# Editing a nanobody against a streptococcal type VII secretion protein

The surface this nanobody covers, on a type VII secretion protein from Streptococcus, is a strand edge and the helical face beside it. It mixes leucine and methionine side chains with charged groups and exposed backbone. No one has measured binding here: all structures and outcomes come from computer predictions.

Target (possibly one domain of the protein): MKIITVGIKWREQIYDLKLPTQVSFKRVKELICESFSMMNQELPSHFDLQVTNKSIVFYDDDQIADFPLGNGDQLEIVGRKK

Starting nanobody: QVQLQESGGGLVQAGGSLRLSCAASGRTGSINLTGWFRQAPGKEREFVAAIFLRLGVTNYADSVKGRFTISRDNAKNTVYLQMNSLKPEDTAVYYCAADTIFPRSDDFDYWGQGTQVTVSS

A model of the two together, with the target as the first chain:
């Protein structure tokens, strides 16, 4: 188990969030949406995450703990059109 | 600005159960993550379980998965740790910890004083 602190980039701003690692990517996206809602920020209904300087592609059922993410990593929210 | 108070610790026989409570007070509206840690004598503090309060997403250490359950009552600003099938190696001081939406470090920002759990064989 680990809970990690990462930087989440959205519209030229970086927000530090704690995220669980023993969850699916779909679940992590839900947590990110909820955290942004607490900060009065609305995110696209559909988005991906791009990990800065790492070649990682997430699918919804992927477990975050299976990837080389850690404290201090930066992820960018990228909206999907469809 | 946030204070945490643990309760529910005590002495219990192996195989028994205890329920710990962590009540939060102060500026609790910004808390989004609450967890439990434990420290046995001569050992480093270790993670036990955590819950992201708004969505109820839980996370457990492998050593307690299936035996312990973390839950919350957001109306009471209280988080619970139900500990079943207790073993002597669960003996430790259990600490409640919490973070707000704006964490200041990789560690948790607020800590309780701890409650002793002793499991006799």

Numbering runs sequentially along each chain, not by an antibody scheme. Edits are always in the binder, and the residues they touch are the target's. Each variant is built on and compared with the incumbent, the best design so far.

## N32S/L33N/I101V

In CDR1, Asn32 rests on the target's Met38 and Leu33 on Ile3 and Lys18, while Ile101 in CDR3 meets Ser35, Met38 and Met39. After these edits, predicted affinity is much lower. No reliable pose emerges. Losing hydrophobic cover at position 33 may hurt, but the edits cannot be separated.

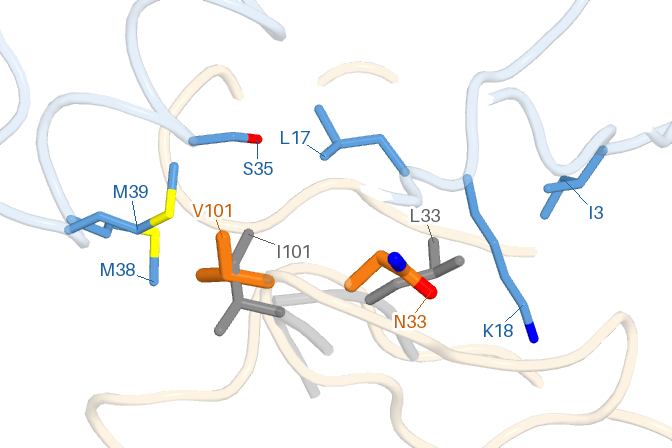
I101V and L33N near target Ile3, Lys18, Met38 and Met39, with old side chains gray, new ones orange and target residues blue. These views use one predicted model apiece and draw its polar contacts as dashes; some don't hold up in repeat predictions, and the text doesn't count them.

## V57T

Val57 in CDR2 lies against the target's Pro20, Arg27 and Leu31. Against the incumbent, V57T likely loses on binding. Threonine keeps Pro20 and hydrogen-bonds to Arg27 but gives up Leu31, so the new bond apparently does not repay the lost nonpolar contact.

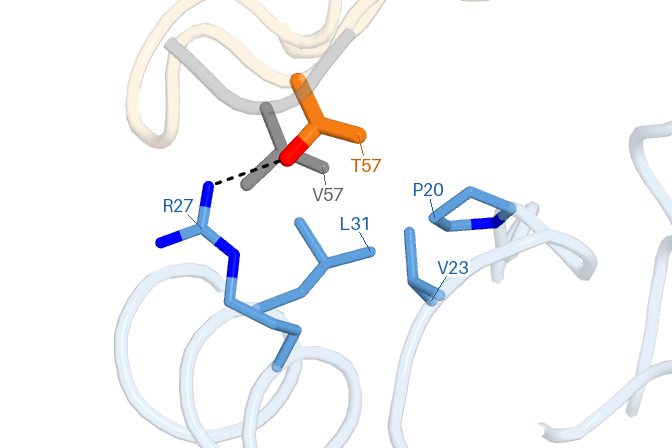
V57T with target Pro20, Val23, Arg27 and Leu31.

## S105A

Ser105 in CDR3 makes a backbone hydrogen bond with the target's Lys18. Following S105A, the modelled complex is less stable. Alanine only grazes Asp16, and the bond is gone. Perhaps serine helps position the loop in this design.

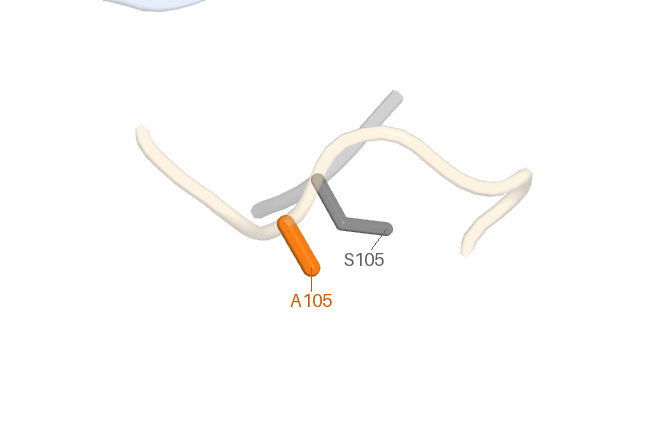
S105A, with the old binder laid onto the new pose and no target residue close enough to draw.

## I31T/L33R/S105R

The binder's Ile31 brushes the target's Met38, Leu33 covers Ile3 and Lys18, and Ser105 bonds to Lys18. This variant's engagement with the target likely fades sharply, and the model cannot place it with confidence. Two arginines near Lys18 could be repelled, though no single edit can be blamed.

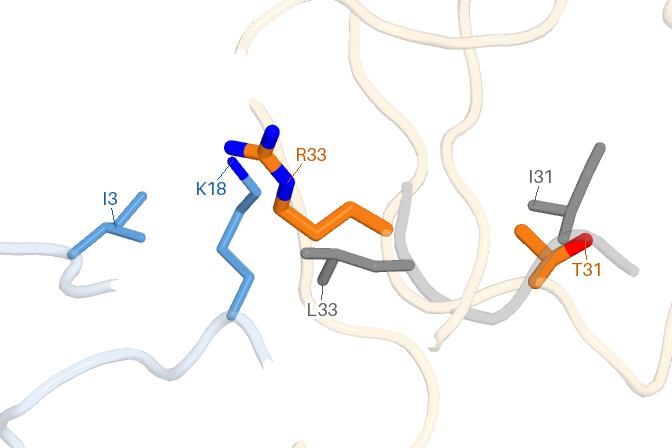
L33R and I31T with target Ile3 and Lys18.

## F52Q

Phe52 in CDR2 sits on the target's Lys18, Leu19, Pro20 and Leu31. With F52Q, affinity will probably drop steeply. There is no dependable pose to inspect, but a flexible amide is presumably a poor substitute for a flat ring on this largely nonpolar patch.

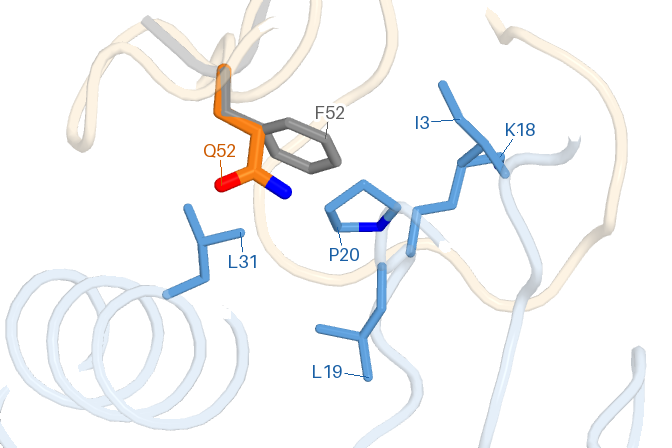
F52Q laid onto the earlier design's pose, with target Ile3, Lys18, Leu19, Pro20 and Leu31.

## S30N/R54I/I101V

Ser30 skims the target's Met38, Arg54 lies on Met38 and forms a salt bridge with Glu34, and Ile101 meets Ser35, Met38 and Met39. After these edits, predicted affinity is higher, and this becomes the incumbent.

Asn30 lightly touches both methionines, and Val101 keeps isoleucine's partners. Ile54 gives up the salt bridge but adds the target's Leu31. Elsewhere, Phe102 gains Leu17 and Leu55 shifts toward Pro20, while Leu33 leaves Ile3 and Phe52 leaves Leu31. Better nonpolar fit against the helix is plausible, but this variant cannot apportion the credit.

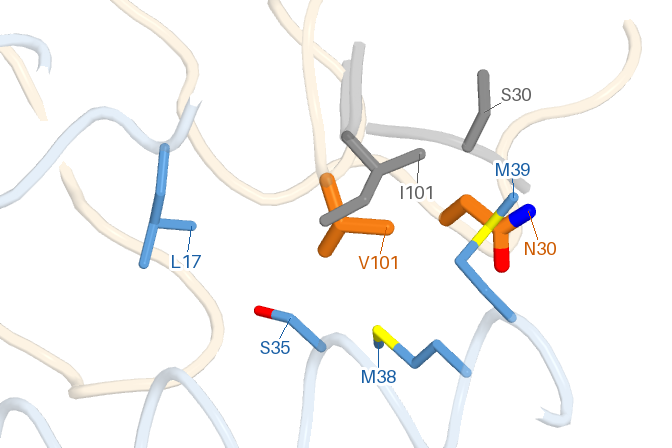
I101V and S30N with target Leu17, Ser35, Met38 and Met39.

## F52Y

Phe52 now covers the target's Ile3, Lys18, Leu19 and Pro20. Against the incumbent, F52Y likely loses heavily on binding. Tyrosine hydrogen-bonds to the Lys18 backbone and reaches Leu31, but loses Ile3 and Leu19, and the binder's Ile54 and Leu55 shed contacts too. Accommodating the hydroxyl seems to disturb CDR2's fit.

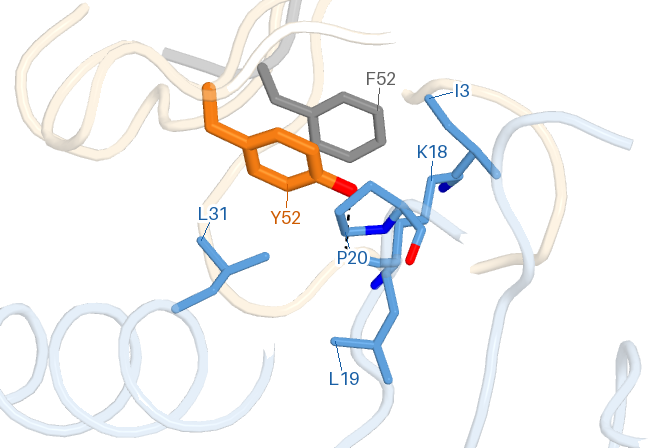
F52Y with target Ile3, Lys18, Leu19, Pro20 and Leu31.

## G29Y

Gly29 in CDR1 makes only glancing contact with the target's Met38. Following G29Y, the complex is predicted to be more stable, and the edit is kept. Tyrosine's own contact is just as faint, but neighboring Asn30 settles onto Met38. The benefit may be indirect, since replacing glycine restricts a loop's shape.

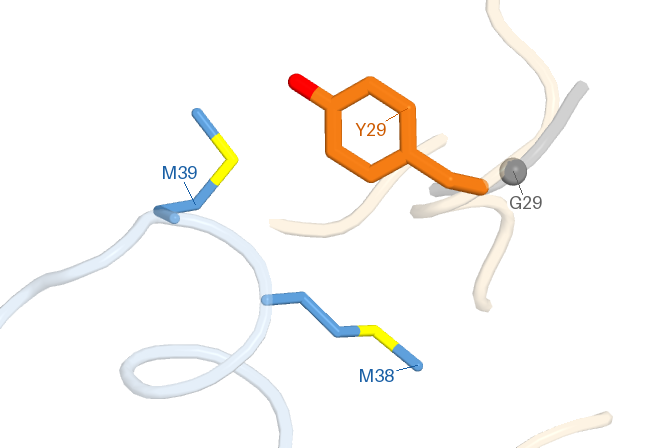
G29Y with target Met38 and Met39.

## Y29L/N59G/F102V

Tyr29 grazes the target's Met38, Asn59 rests on Ile3, and Phe102 nestles among Tyr15, Leu17, Ser35, Phe36 and Met39. This variant's engagement likely weakens. Leu29 has no lasting contact, Gly59 just brushes Met1, and Val102 holds only Met39. The vacated space at 102 is a natural suspect, although the other edits may contribute.

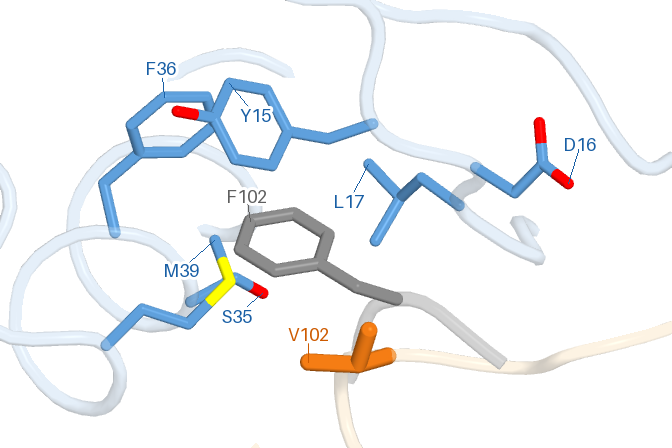
F102V with target Tyr15, Asp16, Leu17, Ser35, Phe36 and Met39.

## N32D

In the incumbent, Asn32 hydrogen-bonds to the backbone of the target's Lys18. With N32D, affinity will probably increase, and the edit is carried forward.

Aspartate loses that bond and only brushes the target's Leu31. However, the binder's Asp99 and Pro103 now press against Lys18, and Leu33 regains Ile3, while Asn30 loses Met38 and Asp107 its backbone bond to Lys18. Extra negative charge near the lysine might help, but aspartate's own contacts do not explain the gain.

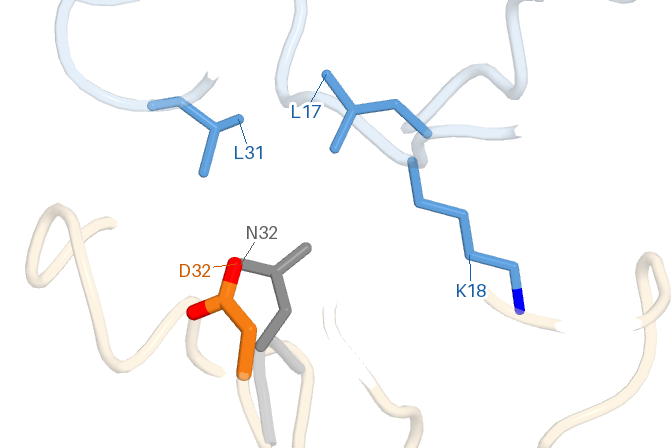
N32D with target Leu17, Lys18 and Leu31.

## L55I/V57T/S105A

Leu55 touches the target's Pro20, Arg27 and Leu31, with a backbone hydrogen bond to Arg27. Val57 now meets Pro20 and Val23, and Ser105 merely skims Lys18. After these edits, predicted affinity is about the same, so the incumbent stays.

Ile55 and Thr57 preserve their predecessors' contacts, and Ala105 makes no steady one. The binder's Asp62 gains a salt bridge with Lys2, while Asp99 and Pro103 ease off Lys18. Threonine may be easier to tolerate now that position 57 has no Leu31 contact to lose.

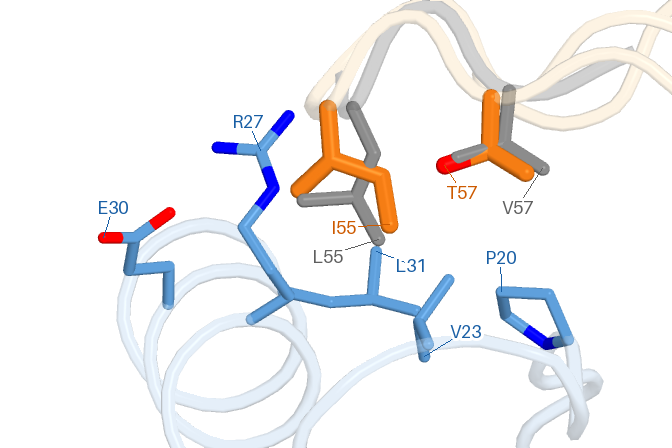
L55I and V57T with target Pro20, Val23, Arg27, Glu30 and Leu31.

## L55I

Here only Leu55 changes, at its site on the target's Pro20, Arg27 and Leu31. Against the incumbent, L55I likely ties on binding and is not adopted. Isoleucine packs less on Arg27 but retains Pro20, Leu31 and the backbone bond, which suggests that either isomer fits.

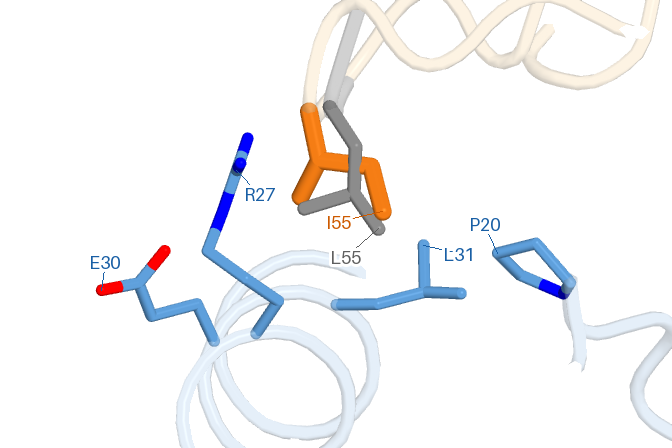
L55I with target Pro20, Arg27, Glu30 and Leu31.

## F102Y

Phe102 occupies the hollow between strand and helix formed by the target's Tyr15, Leu17, Ser35, Phe36 and Met39. Following F102Y, the modelled complex is far less stable. Tyrosine keeps only Met39. The hollow probably lacks room or a bonding partner for the hydroxyl, displacing the ring.

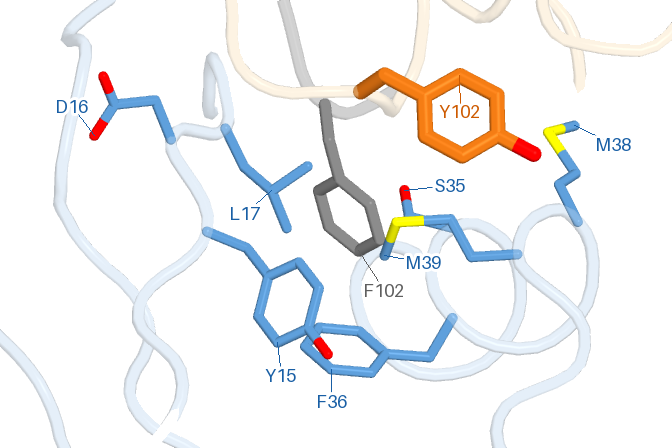
F102Y with target Tyr15, Leu17, Ser35, Phe36 and Met39.

## V101I

Val101 sits on the target's Ser35 and Met39, and this edit restores the starting residue. The V101I variant's engagement likely diminishes. Isoleucine adds Met38, so the contacts do not explain the decline, though its extra carbon may crowd the helix. In this background, the comparison does isolate a preference for valine.

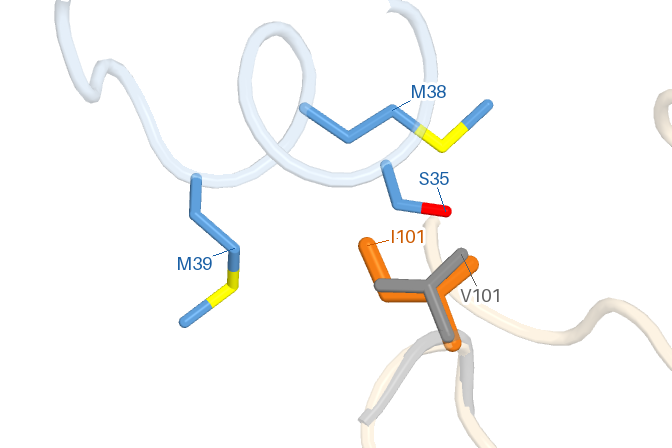
V101I with target Ser35, Met38 and Met39.

## F102N

Asparagine replaces the ring that contacts the target's Tyr15, Leu17, Ser35, Phe36 and Met39. With F102N, affinity will probably fall a long way. Asn102 keeps Tyr15 and hydrogen-bonds to the Asp16 backbone, while Ser105 and Asp107 form backbone bonds with Lys18. These bonds apparently cannot compensate for leaving the hydrophobic hollow unfilled.

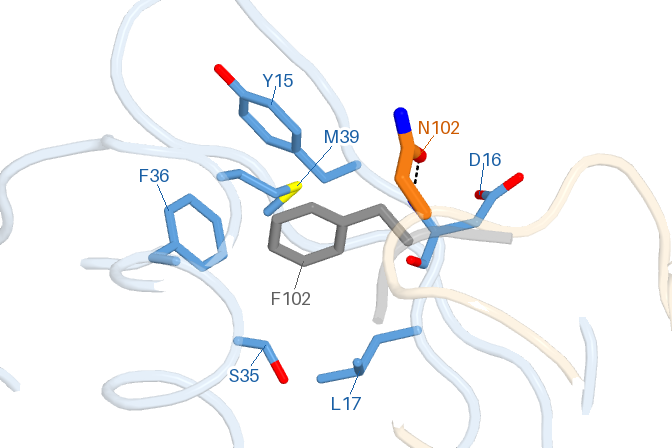
F102N with target Tyr15, Asp16, Leu17, Phe36 and Met39.

## I54M/F102L/D106L

Ile54 lies on the target's Leu31, Glu34 and Met38, Phe102 fills its hollow, and Asp106 has a backbone hydrogen bond with Lys18. After these edits, predicted affinity is much lower.

Met54 trades Leu31 for Ser35, Leu102 holds only Tyr15 and Met39, and Leu106 loses its bond and meets Thr5 and Asn71. The result fits the other replacements of Phe102, but cannot be assigned to that edit alone.

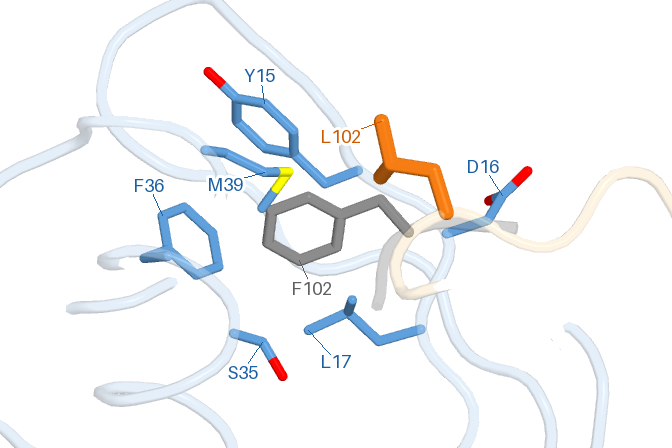
F102L with target Tyr15, Leu17, Ser35, Phe36 and Met39.

## S105A in the newer background

Ser105 has only a fleeting contact with the target's Lys18. Against the incumbent, S105A likely ties on binding, and serine stays. Alanine has no persistent contact. This edit was costly in the starting design, presumably because position 105 then had a hydrogen bond to lose.

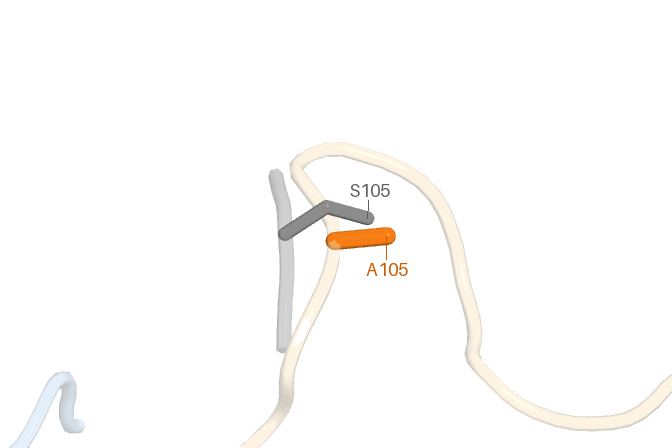
S105A, with no target residue near enough to draw.

## F52L

Phe52 spans the target's Ile3, Lys18, Leu19 and Pro20. Following F52L, the complex is predicted to be much less stable. Leucine retains only Pro20, and the binder's Asn59 loses Ile3. Hydrophobicity alone seems insufficient without the ring's breadth.

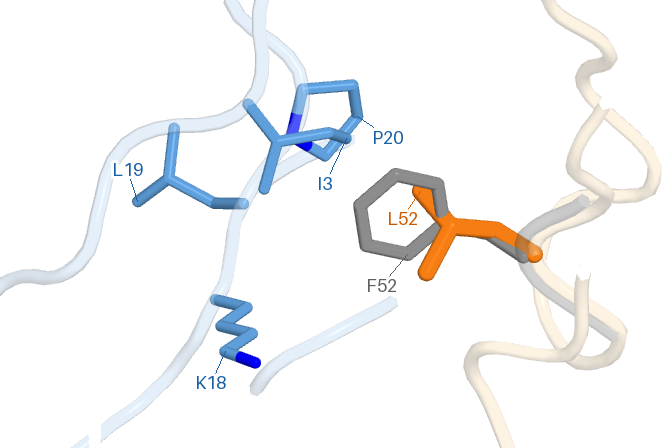
F52L with target Ile3, Lys18, Leu19 and Pro20.

## The best design

The best design carries G29Y/S30N/N32D/R54I/I101V. It is predicted to bind far better than the start, and its interface is modelled with confidence.

Final nanobody: QVQLQESGGGLVQAGGSLRLSCAASGRTYNIDLTGWFRQAPGKEREFVAAIFLILGVTNYADSVKGRFTISRDNAKNTVYLQMNSLKPEDTAVYYCAADTVFPRSDDFDYWGQGTQVTVSS

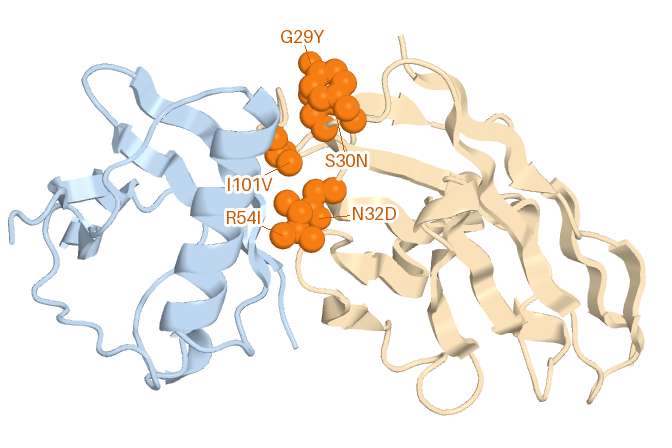
The final complex, with the target pale blue, the binder pale orange and side chains that differ from the start as orange spheres.

## What this target wants from a binder

Above all, the predictions favor two phenylalanines: Phe52 across the target's Ile3, Lys18, Leu19 and Pro20, and Phe102 in the hollow by Leu17, Phe36 and Met39. Every variant replacing either fares worse, even with tyrosine.

Around them, the models favor compact aliphatic side chains: valine at 101, leucine or isoleucine at 55, and valine at 57, where threonine's cost depends on context. Ile54 and Leu33 fit this pattern, although neither is tested alone.

The target's Lys18 is held by the binder's Asp99 salt bridge and a backbone bond from Asp106. In CDR1, the predictions favor Asp32 and Tyr29, probably for indirect reasons.

They argue against shrinking either ring, trading nonpolar fit for a hydrogen bond and, more tentatively, placing positive charge near Lys18.